The target is a deoxycytidylate deaminase from Methylobacterium, or possibly one domain of it, and the binder is a nanobody (VHH).

Target sequence: MTYSQKWDLRFLEMADMVAGWSKDPSSKVGAVLVRPDRTLASVGFNGFPRGLNDAAELYADRDYKIATVRHAEENAIGFAKDQSLEGHTLYVSGLPPCCSCASEIIQSGIARVVARHNMVPVRWVRNMSWAIDNMLAKGIVVDTYDGHTGTWHEITRPADLWLEAVEGSDPAAQACACAA

Starting nanobody: QVQLQESGGGTVQPGGSLKLSCSAAPERTFSILFMGWFRQAPGQEREFVAGISWFLGNTYYADSVKGRFTISRDNAMNAVYLQMNSVKAEDTAVYYCAAFVEIRRNGEPAVYVYWGQGTQVTVSS

Modelled complex:
């Protein structure tokens, strides 16, 4: 037994606090990277690289923001000074990582990702299913916490992302499951 | 509307083999994300058995069937196959094919799950 739900919640809450430091007006994400002994290795939040102009109007320019912003996961990994991230756990204040961040997680040797369980925006469904597929293929443990029900989910296959999938044969359940 | 056609169920002796098939009739506006098999014994909750991710082709198995069951697919036929070997009494259940699909409705994609009608597998001597 190497995992503790008490400590997992504490580090998720720390990731929430770190998310609040982001200057991105539309998306605030925090990440906390933790060693196997539960000591803190690094934190990161989404934003422009350190030292660049971070004025609000630059975040308002969608093309520039998307081209320049670093994800919280990328920053937490990039700021870690450990010689090896083998066995580390990455806590993310939001949904599981996108496919690009998942690739970085795989290359780093991180053993586990802990994120939140919530409805996946429809435009991210394919990307996140690829991310989960790749992380699981490399033996990375993915756990999500549903703060609304207080339950944990071990993600053992991409289909676990869609626990709330709409039953296709039910006419009343065919309403669009959109999220911006 | 995604329609699933299941076949292959029946009675098999312990230690025997059985192959289940499922295909999704084509519909222009859907993309399969994940397809596989769940099962349900009387009085029990439906449980995952095996599945395959559609784009990458990775296979997933419940611990209770690893090493005994093999899932495979035919992309051209939108089909999955479950080869059940070394079957045990505990494998007795109704097996449901499931397809998780992305369907665009009014320009907005959403994820839906479709279920087959189920096929009975009975393991008895």

The site combined a helical stretch of the target, from Val122 to Ala137, with the loops and short helical segments from Thr156 onward. Numbering runs sequentially along each chain, not by an antibody scheme. All structures and binding effects here are model predictions, presumably reasonable but never measured. Each step mutated the template, meaning the best design so far, and was compared with it.

## Step 1: Tyr112Phe

The binder's Tyr112, in CDR3, lay against the target's Val166 and Gly168. For binding to the target, Tyr112Phe was predicted to be inconsequential, and the template stood. Phenylalanine kept Val166 but left Gly168, while binder Glu102 lost touch with target Arg126. The hydroxyl apparently contributed little.

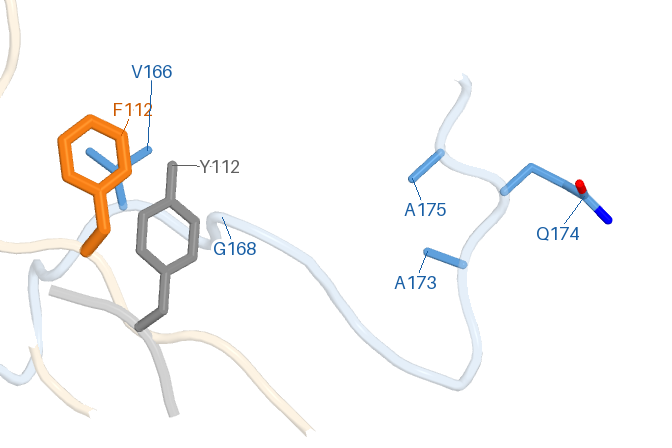
Tyr112Phe with target Val166 and Gly168, showing the old side chain in gray, the new one in orange and target residues in blue. These views use one predicted model apiece and draw its polar contacts as dashes; a bond that most other predictions lack is treated as absent in the text.

## Step 2: Leu56Tyr

Leu56, in CDR2, rested on the target's Asp133. The Leu56Tyr variant's predicted engagement with the target faded sharply, and leucine stayed. The model could not place this variant reliably, so crowding by the larger ring is only a guess.

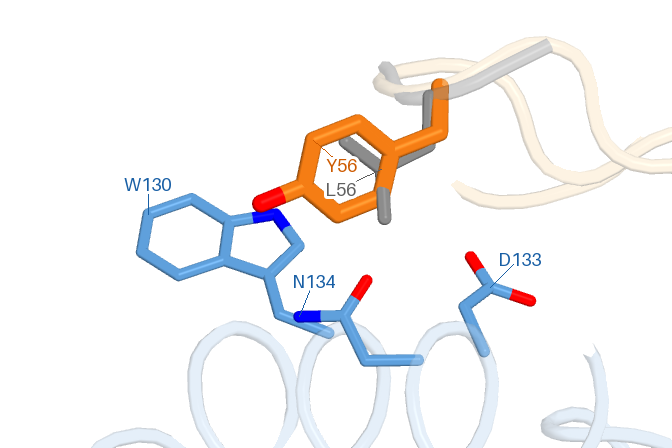
Leu56Tyr with target Trp130, Asp133 and Asn134.

## Step 3: Leu56Asp

Leu56Asp put an acid in place of the same leucine beside target Asp133. When the binder took it on, its expected engagement was severely impaired, and the template was unchanged. No dependable binding position emerged, though repulsion between neighbouring carboxylates was a plausible cause.

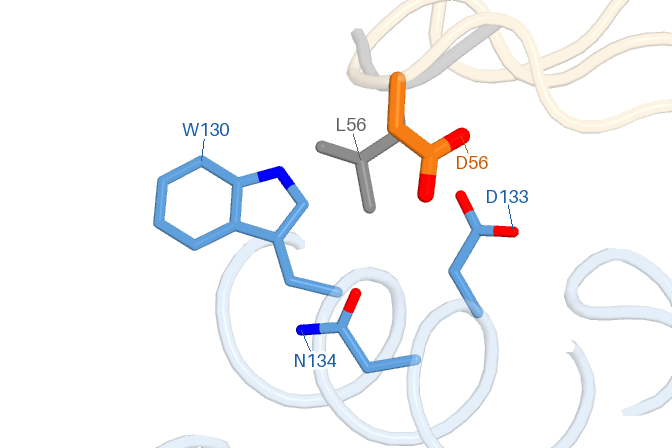
Leu56Asp, laid onto the earlier design's pose, with target Trp130, Asp133 and Asn134.

## Step 4: Glu102Arg

Glu102, in CDR3, leaned on the target's Arg126. With Glu102Arg, binding held steady, per the model, and the mutation was not kept. Arginine reached target Val122, Val125 and Arg126, and binder Val111 picked up Ala165. The added packing may have been offset by placing a positive charge next to Arg126.

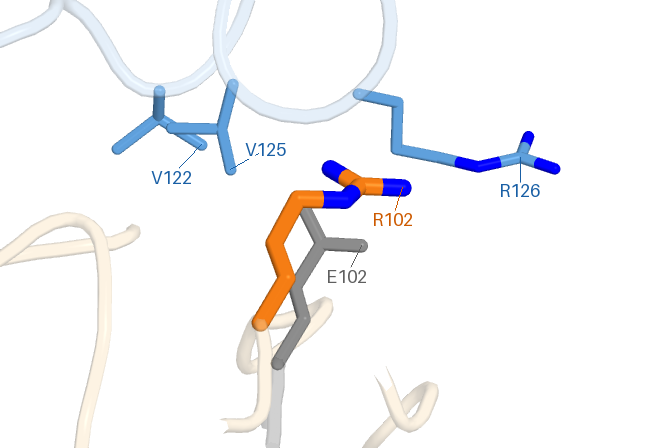
Glu102Arg with target Val122, Val125 and Arg126.

## Step 5: Tyr60Val

Tyr60, in CDR2, hydrogen-bonded to target Asp133 and nestled against Leu136, Thr156, Arg157 and Pro158. Tyr60Val was very harmful to predicted binding and was discarded. The resulting complex was too uncertain to read, but a short side chain without a hydroxyl presumably could not bridge these two parts of the site.

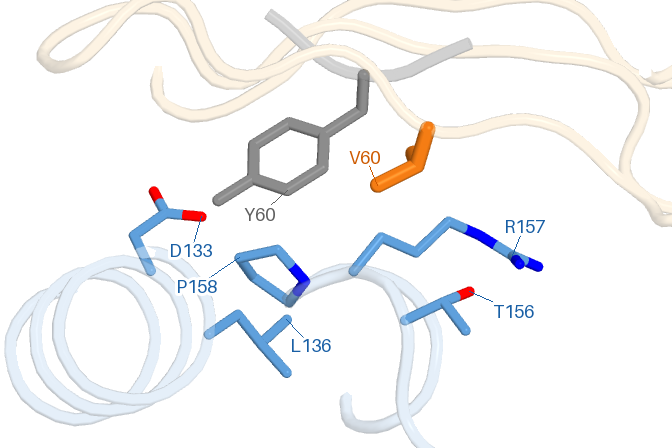
Tyr60Val with target Asp133, Leu136 and Thr156 to Pro158.

## Step 6: Leu56Asn

Leu56Asn swapped the leucine on target Asp133 for a neutral amide of similar size. The variant's modelled engagement fell steeply, so leucine remained. Asparagine only grazed Asp133 and Asn134, and the nanobody shifted. Binder Leu33 gained Arg126, but Phe34 left Arg157 and Ala159, and Asn58 lost its hydrogen bond to Asp133. Leucine's nonpolar surface probably helped seat the loop.

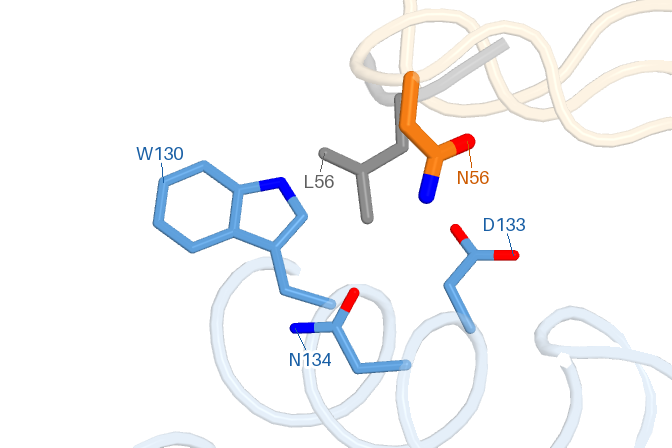
Leu56Asn with target Trp130, Asp133 and Asn134.

## Step 7: Phe100Trp

Phe100, in CDR3, sat against the target's Ala159, Trp162 and Ala165. Once the binder carried Phe100Trp, its predicted engagement was enhanced, and this variant became the template. Tryptophan kept Ala159 and Trp162 but not Ala165, and binder Glu102 drew away from Arg126. The broader ring may have covered this nonpolar patch better, although the contacts alone did not explain the gain.

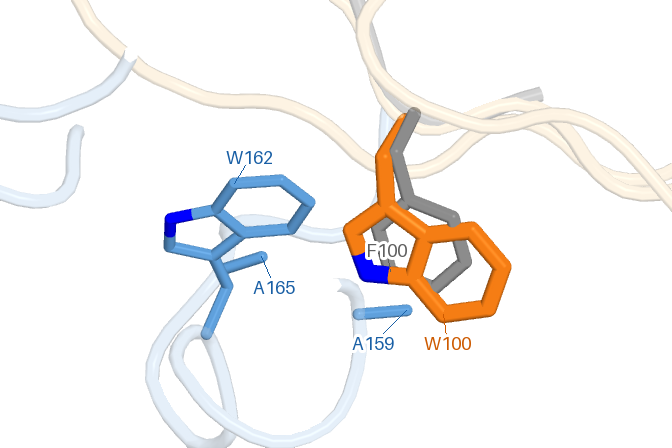
Phe100Trp with target Ala159, Trp162 and Ala165.

## Step 8: Leu56Ser

Leu56Ser put a small polar residue where leucine met target Asp133. Binding dropped, per the model, and the Trp100 template stood. Serine hydrogen-bonded to Asp133, binder Glu102 formed a salt bridge with Arg126, and Tyr112 reached Ala175. These gains apparently did not repay the loss of leucine's packing.

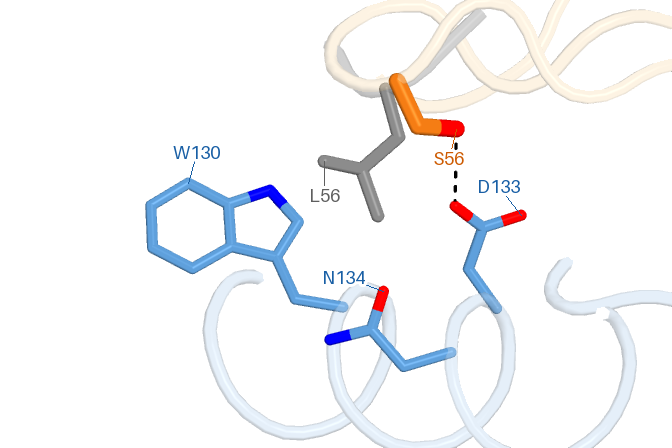
Leu56Ser with target Trp130, Asp133 and Asn134.

## Step 9: Glu102Ile

In this template, Glu102 only brushed the target's Val122 and Arg126. Glu102Ile was beneficial for computed binding and was carried forward alongside Trp100. Isoleucine settled against Val125 and Arg126. Elsewhere, binder Gln1 gained a hydrogen bond to Gln174 and Tyr112 touched Gly168, while hydrogen bonds from Val111 to Val166 and from Trp115 to Glu167 disappeared. Valine and the aliphatic stem of arginine likely suited a nonpolar partner better than either charge.

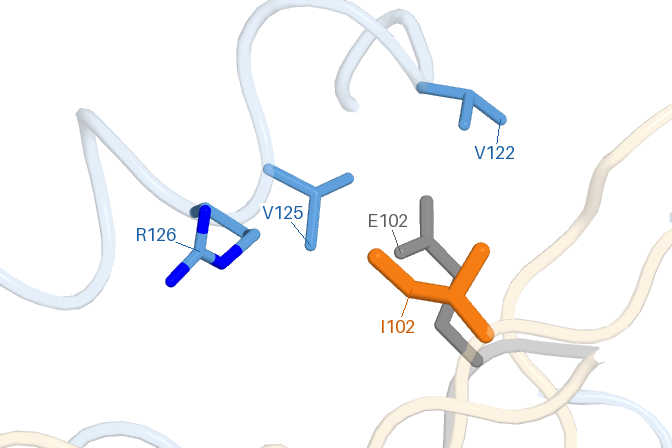
Glu102Ile with target Val122, Val125 and Arg126.

## Step 10: Phe34Pro

Phe34, in CDR1, covered the target's Arg157, Pro158 and Ala159. The Phe34Pro variant's expected engagement weakened greatly, and it was set aside. The model found no trustworthy arrangement. Proline removed the aromatic ring and may also have distorted the binder's backbone.

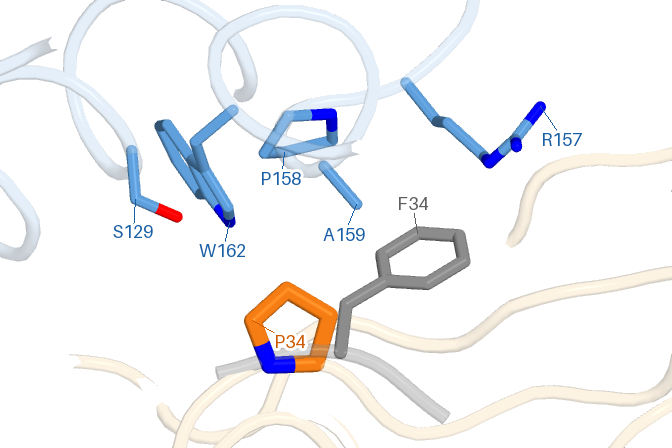
Phe34Pro with target Arg157, Pro158, Ala159 and Trp162.

## Step 11: Phe34Arg

Phe34Arg replaced that ring over target Arg157, Pro158 and Ala159 with a long, basic side chain. With it, predicted engagement was badly impaired, and phenylalanine stayed. Arginine packed only on Ala159 and brought its charge close to Arg157, while binder Asn58's hydrogen bond moved to the backbone of Asp133. Repulsion and lost ring packing probably both counted.

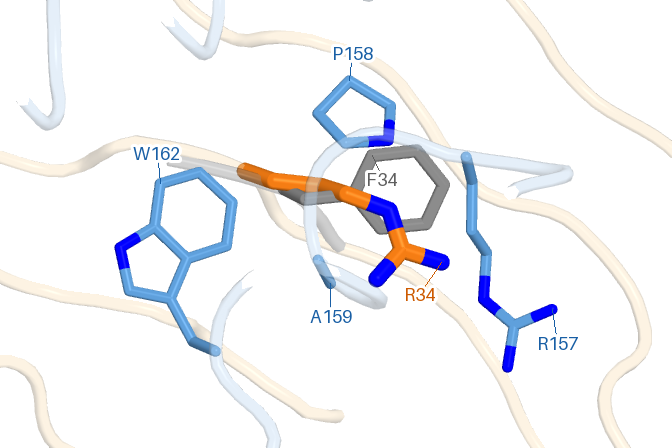
Phe34Arg with target Arg157, Pro158, Ala159 and Trp162.

## Step 12: Phe34Leu

Phe34Leu offered an aliphatic side chain to the same target residues, Arg157 to Ala159. Binding fell a long way, per the model, leaving the template unchanged. Leucine held Pro158 and Ala159 but missed Arg157, and binder Val111 lost Trp162 amid other rearrangements. Hydrophobicity alone seemed insufficient, perhaps because a flat ring lies well against arginine and proline.

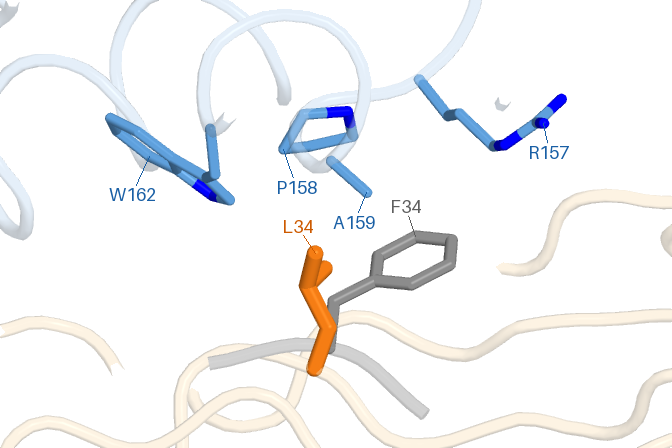
Phe34Leu with target Arg157, Pro158, Ala159 and Trp162.

## Step 13: Tyr60Met

Tyr60 still linked target Asp133 and Leu136 with Thr156, Arg157 and Pro158. For predicted binding, Tyr60Met was highly damaging, and tyrosine was retained. No reliable complex was obtained. Methionine is longer than valine, but it likewise lacks the ring and hydroxyl that this position appeared to need.

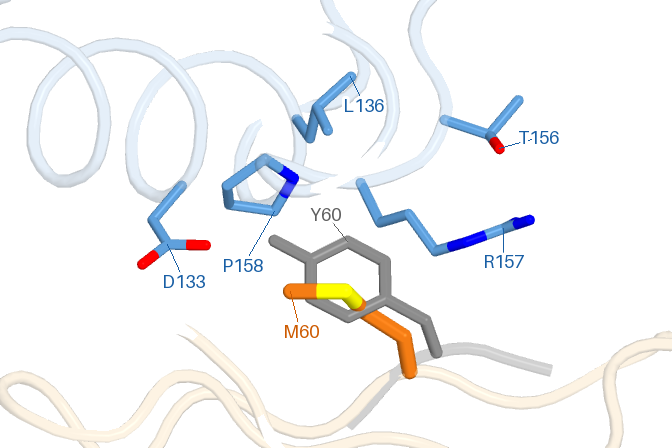
Tyr60Met with target Asp133, Leu136 and Thr156 to Pro158.

## Step 14: Tyr112Phe

Tyr112, lying on target Val166 and Gly168, was mutated again, now in the Trp100/Ile102 template. The Tyr112Phe variant's modelled engagement remained steady, and it was not adopted. Phenylalanine kept both partners and added Ala173, again suggesting that the hydroxyl was dispensable.

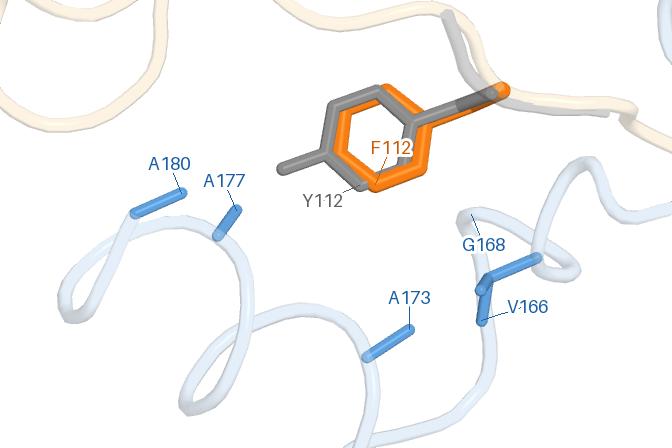
Tyr112Phe with target Val166, Gly168 and Ala173.

## Step 15: Tyr60His

Tyr60His put a smaller polar ring where tyrosine bonded to target Asp133 and touched Leu136 and Thr156 to Pro158. The binder's expected engagement suffered heavily, so the template stood. Histidine hydrogen-bonded to Asp133 and the Thr156 backbone and kept Arg157 and Pro158. However, it missed Leu136, and binder Asn58 lost its bond to Asp133. Tyrosine's full reach and packing probably mattered as well as its hydrogen bond.

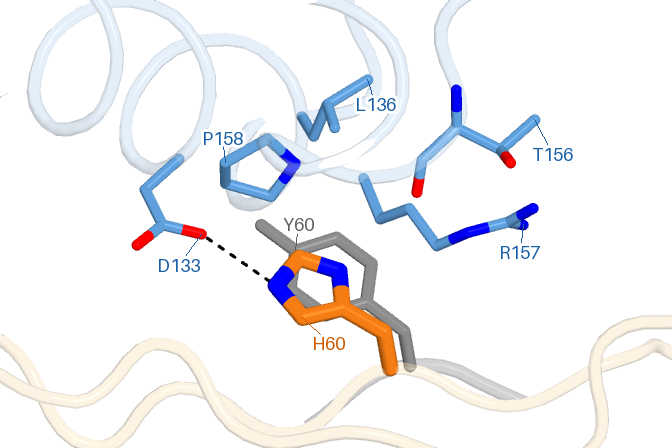
Tyr60His with target Asp133, Leu136 and Thr156 to Pro158.

## Step 16: Val111Tyr

Val111, in CDR3, fitted against the target's Val125 and Trp162. With Val111Tyr, binding declined, per the model, and valine stayed. Tyrosine kept both partners and added Ala165, but the nanobody moved, separating its Gln1 from Gln174, Leu33 from Val125 and Tyr112 from Gly168. The ring was probably too bulky to fit without displacing its neighbours.

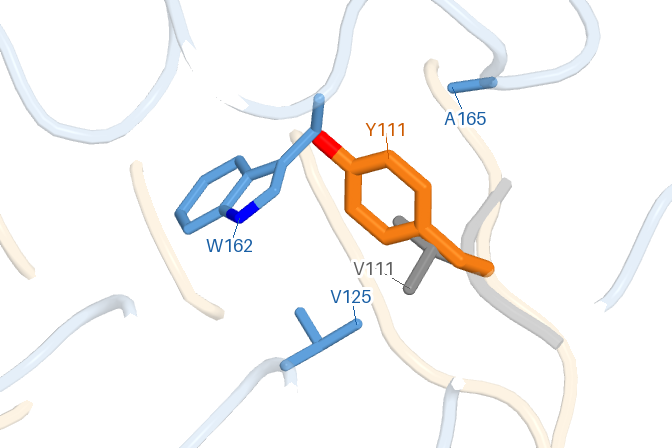
Val111Tyr with target Val125, Trp162 and Ala165.

## Step 17: Val113Leu

Val113, in CDR3, touched target Ala165 and Glu167, and its backbone hydrogen-bonded to those of Val166 and Gly168. Val113Leu made little difference to computed binding and was not kept. The side-chain packing vanished, as did binder Ile102's contact with Val125 and Tyr112's with Gly168. The backbone bonds survived, suggesting that they were this position's main contribution.

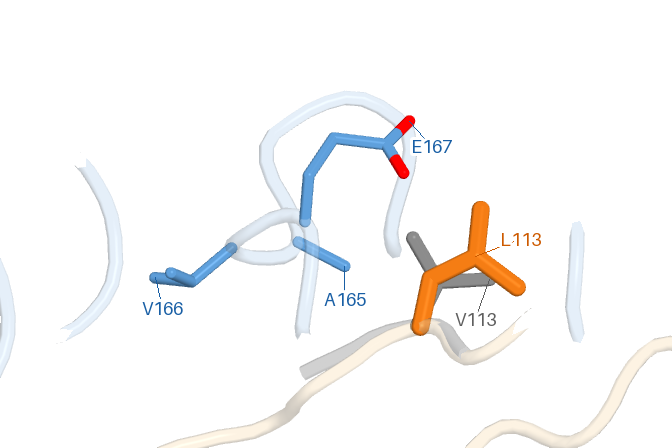
Val113Leu with target Ala165, Val166 and Glu167.

## Step 18: Asn58Gln

Asn58, in CDR2, lay against target Asp133 and hydrogen-bonded to it. The Asn58Gln variant's predicted engagement intensified, making it the new template. Glutamine bonded to the backbone of Asp133, still packed against that residue and reached Ala137, although binder Ile102 left Val125. The extra methylene likely let the amide lie farther along the helix.

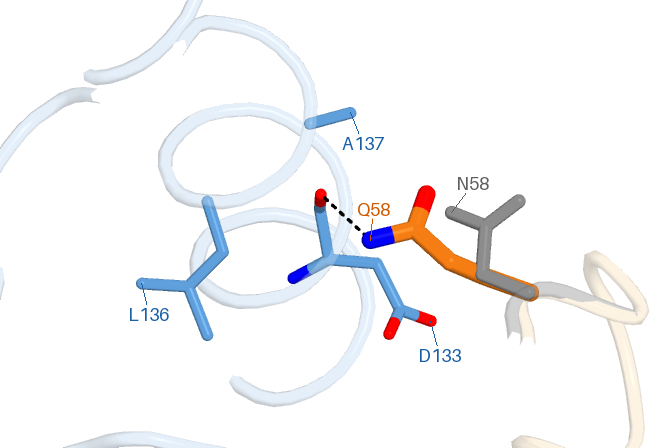
Asn58Gln with target Asp133, Leu136 and Ala137.

## The resulting design

The best design carried Asn58Gln/Phe100Trp/Glu102Ile. It was predicted to bind far better than the starting nanobody, with a confidently modelled interface.

Final nanobody: QVQLQESGGGTVQPGGSLKLSCSAAPERTFSILFMGWFRQAPGQEREFVAGISWFLGQTYYADSVKGRFTISRDNAMNAVYLQMNSVKAEDTAVYYCAAWVIIRRNGEPAVYVYWGQGTQVTVSS

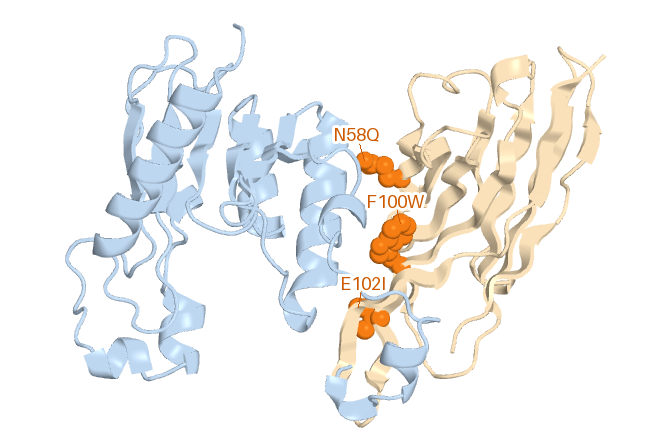
The final complex, with the target in pale blue, the binder in pale orange and side chains that differ from the start as orange spheres.

## What the target wants

The predictions favored aromatic rings at the centre of the interface. Binder Tyr60 linked target Asp133 and Leu136 to Thr156, Arg157 and Pro158, while Phe34 covered Arg157 to Ala159 and Trp162. Every replacement tried at either position was very costly. At position 100, tryptophan was preferred to phenylalanine against Ala159 and Trp162.

Along the target's helix, they favored leucine at binder position 56 against Trp130 and Asp133, glutamine at 58 reaching Ala137, and nonpolar isoleucine at 102 beside Arg126. Position 111 preferred compact valine to tyrosine. Positions 112 and 113 tolerated conservative changes, with the backbone of 113 staying paired to target Val166 and Gly168.

The predictions argued against polar or bulky residues at 56, especially an acid beside Asp133, against a positive charge at 34 near Arg157, and against trading well-fitted packing for an extra hydrogen bond.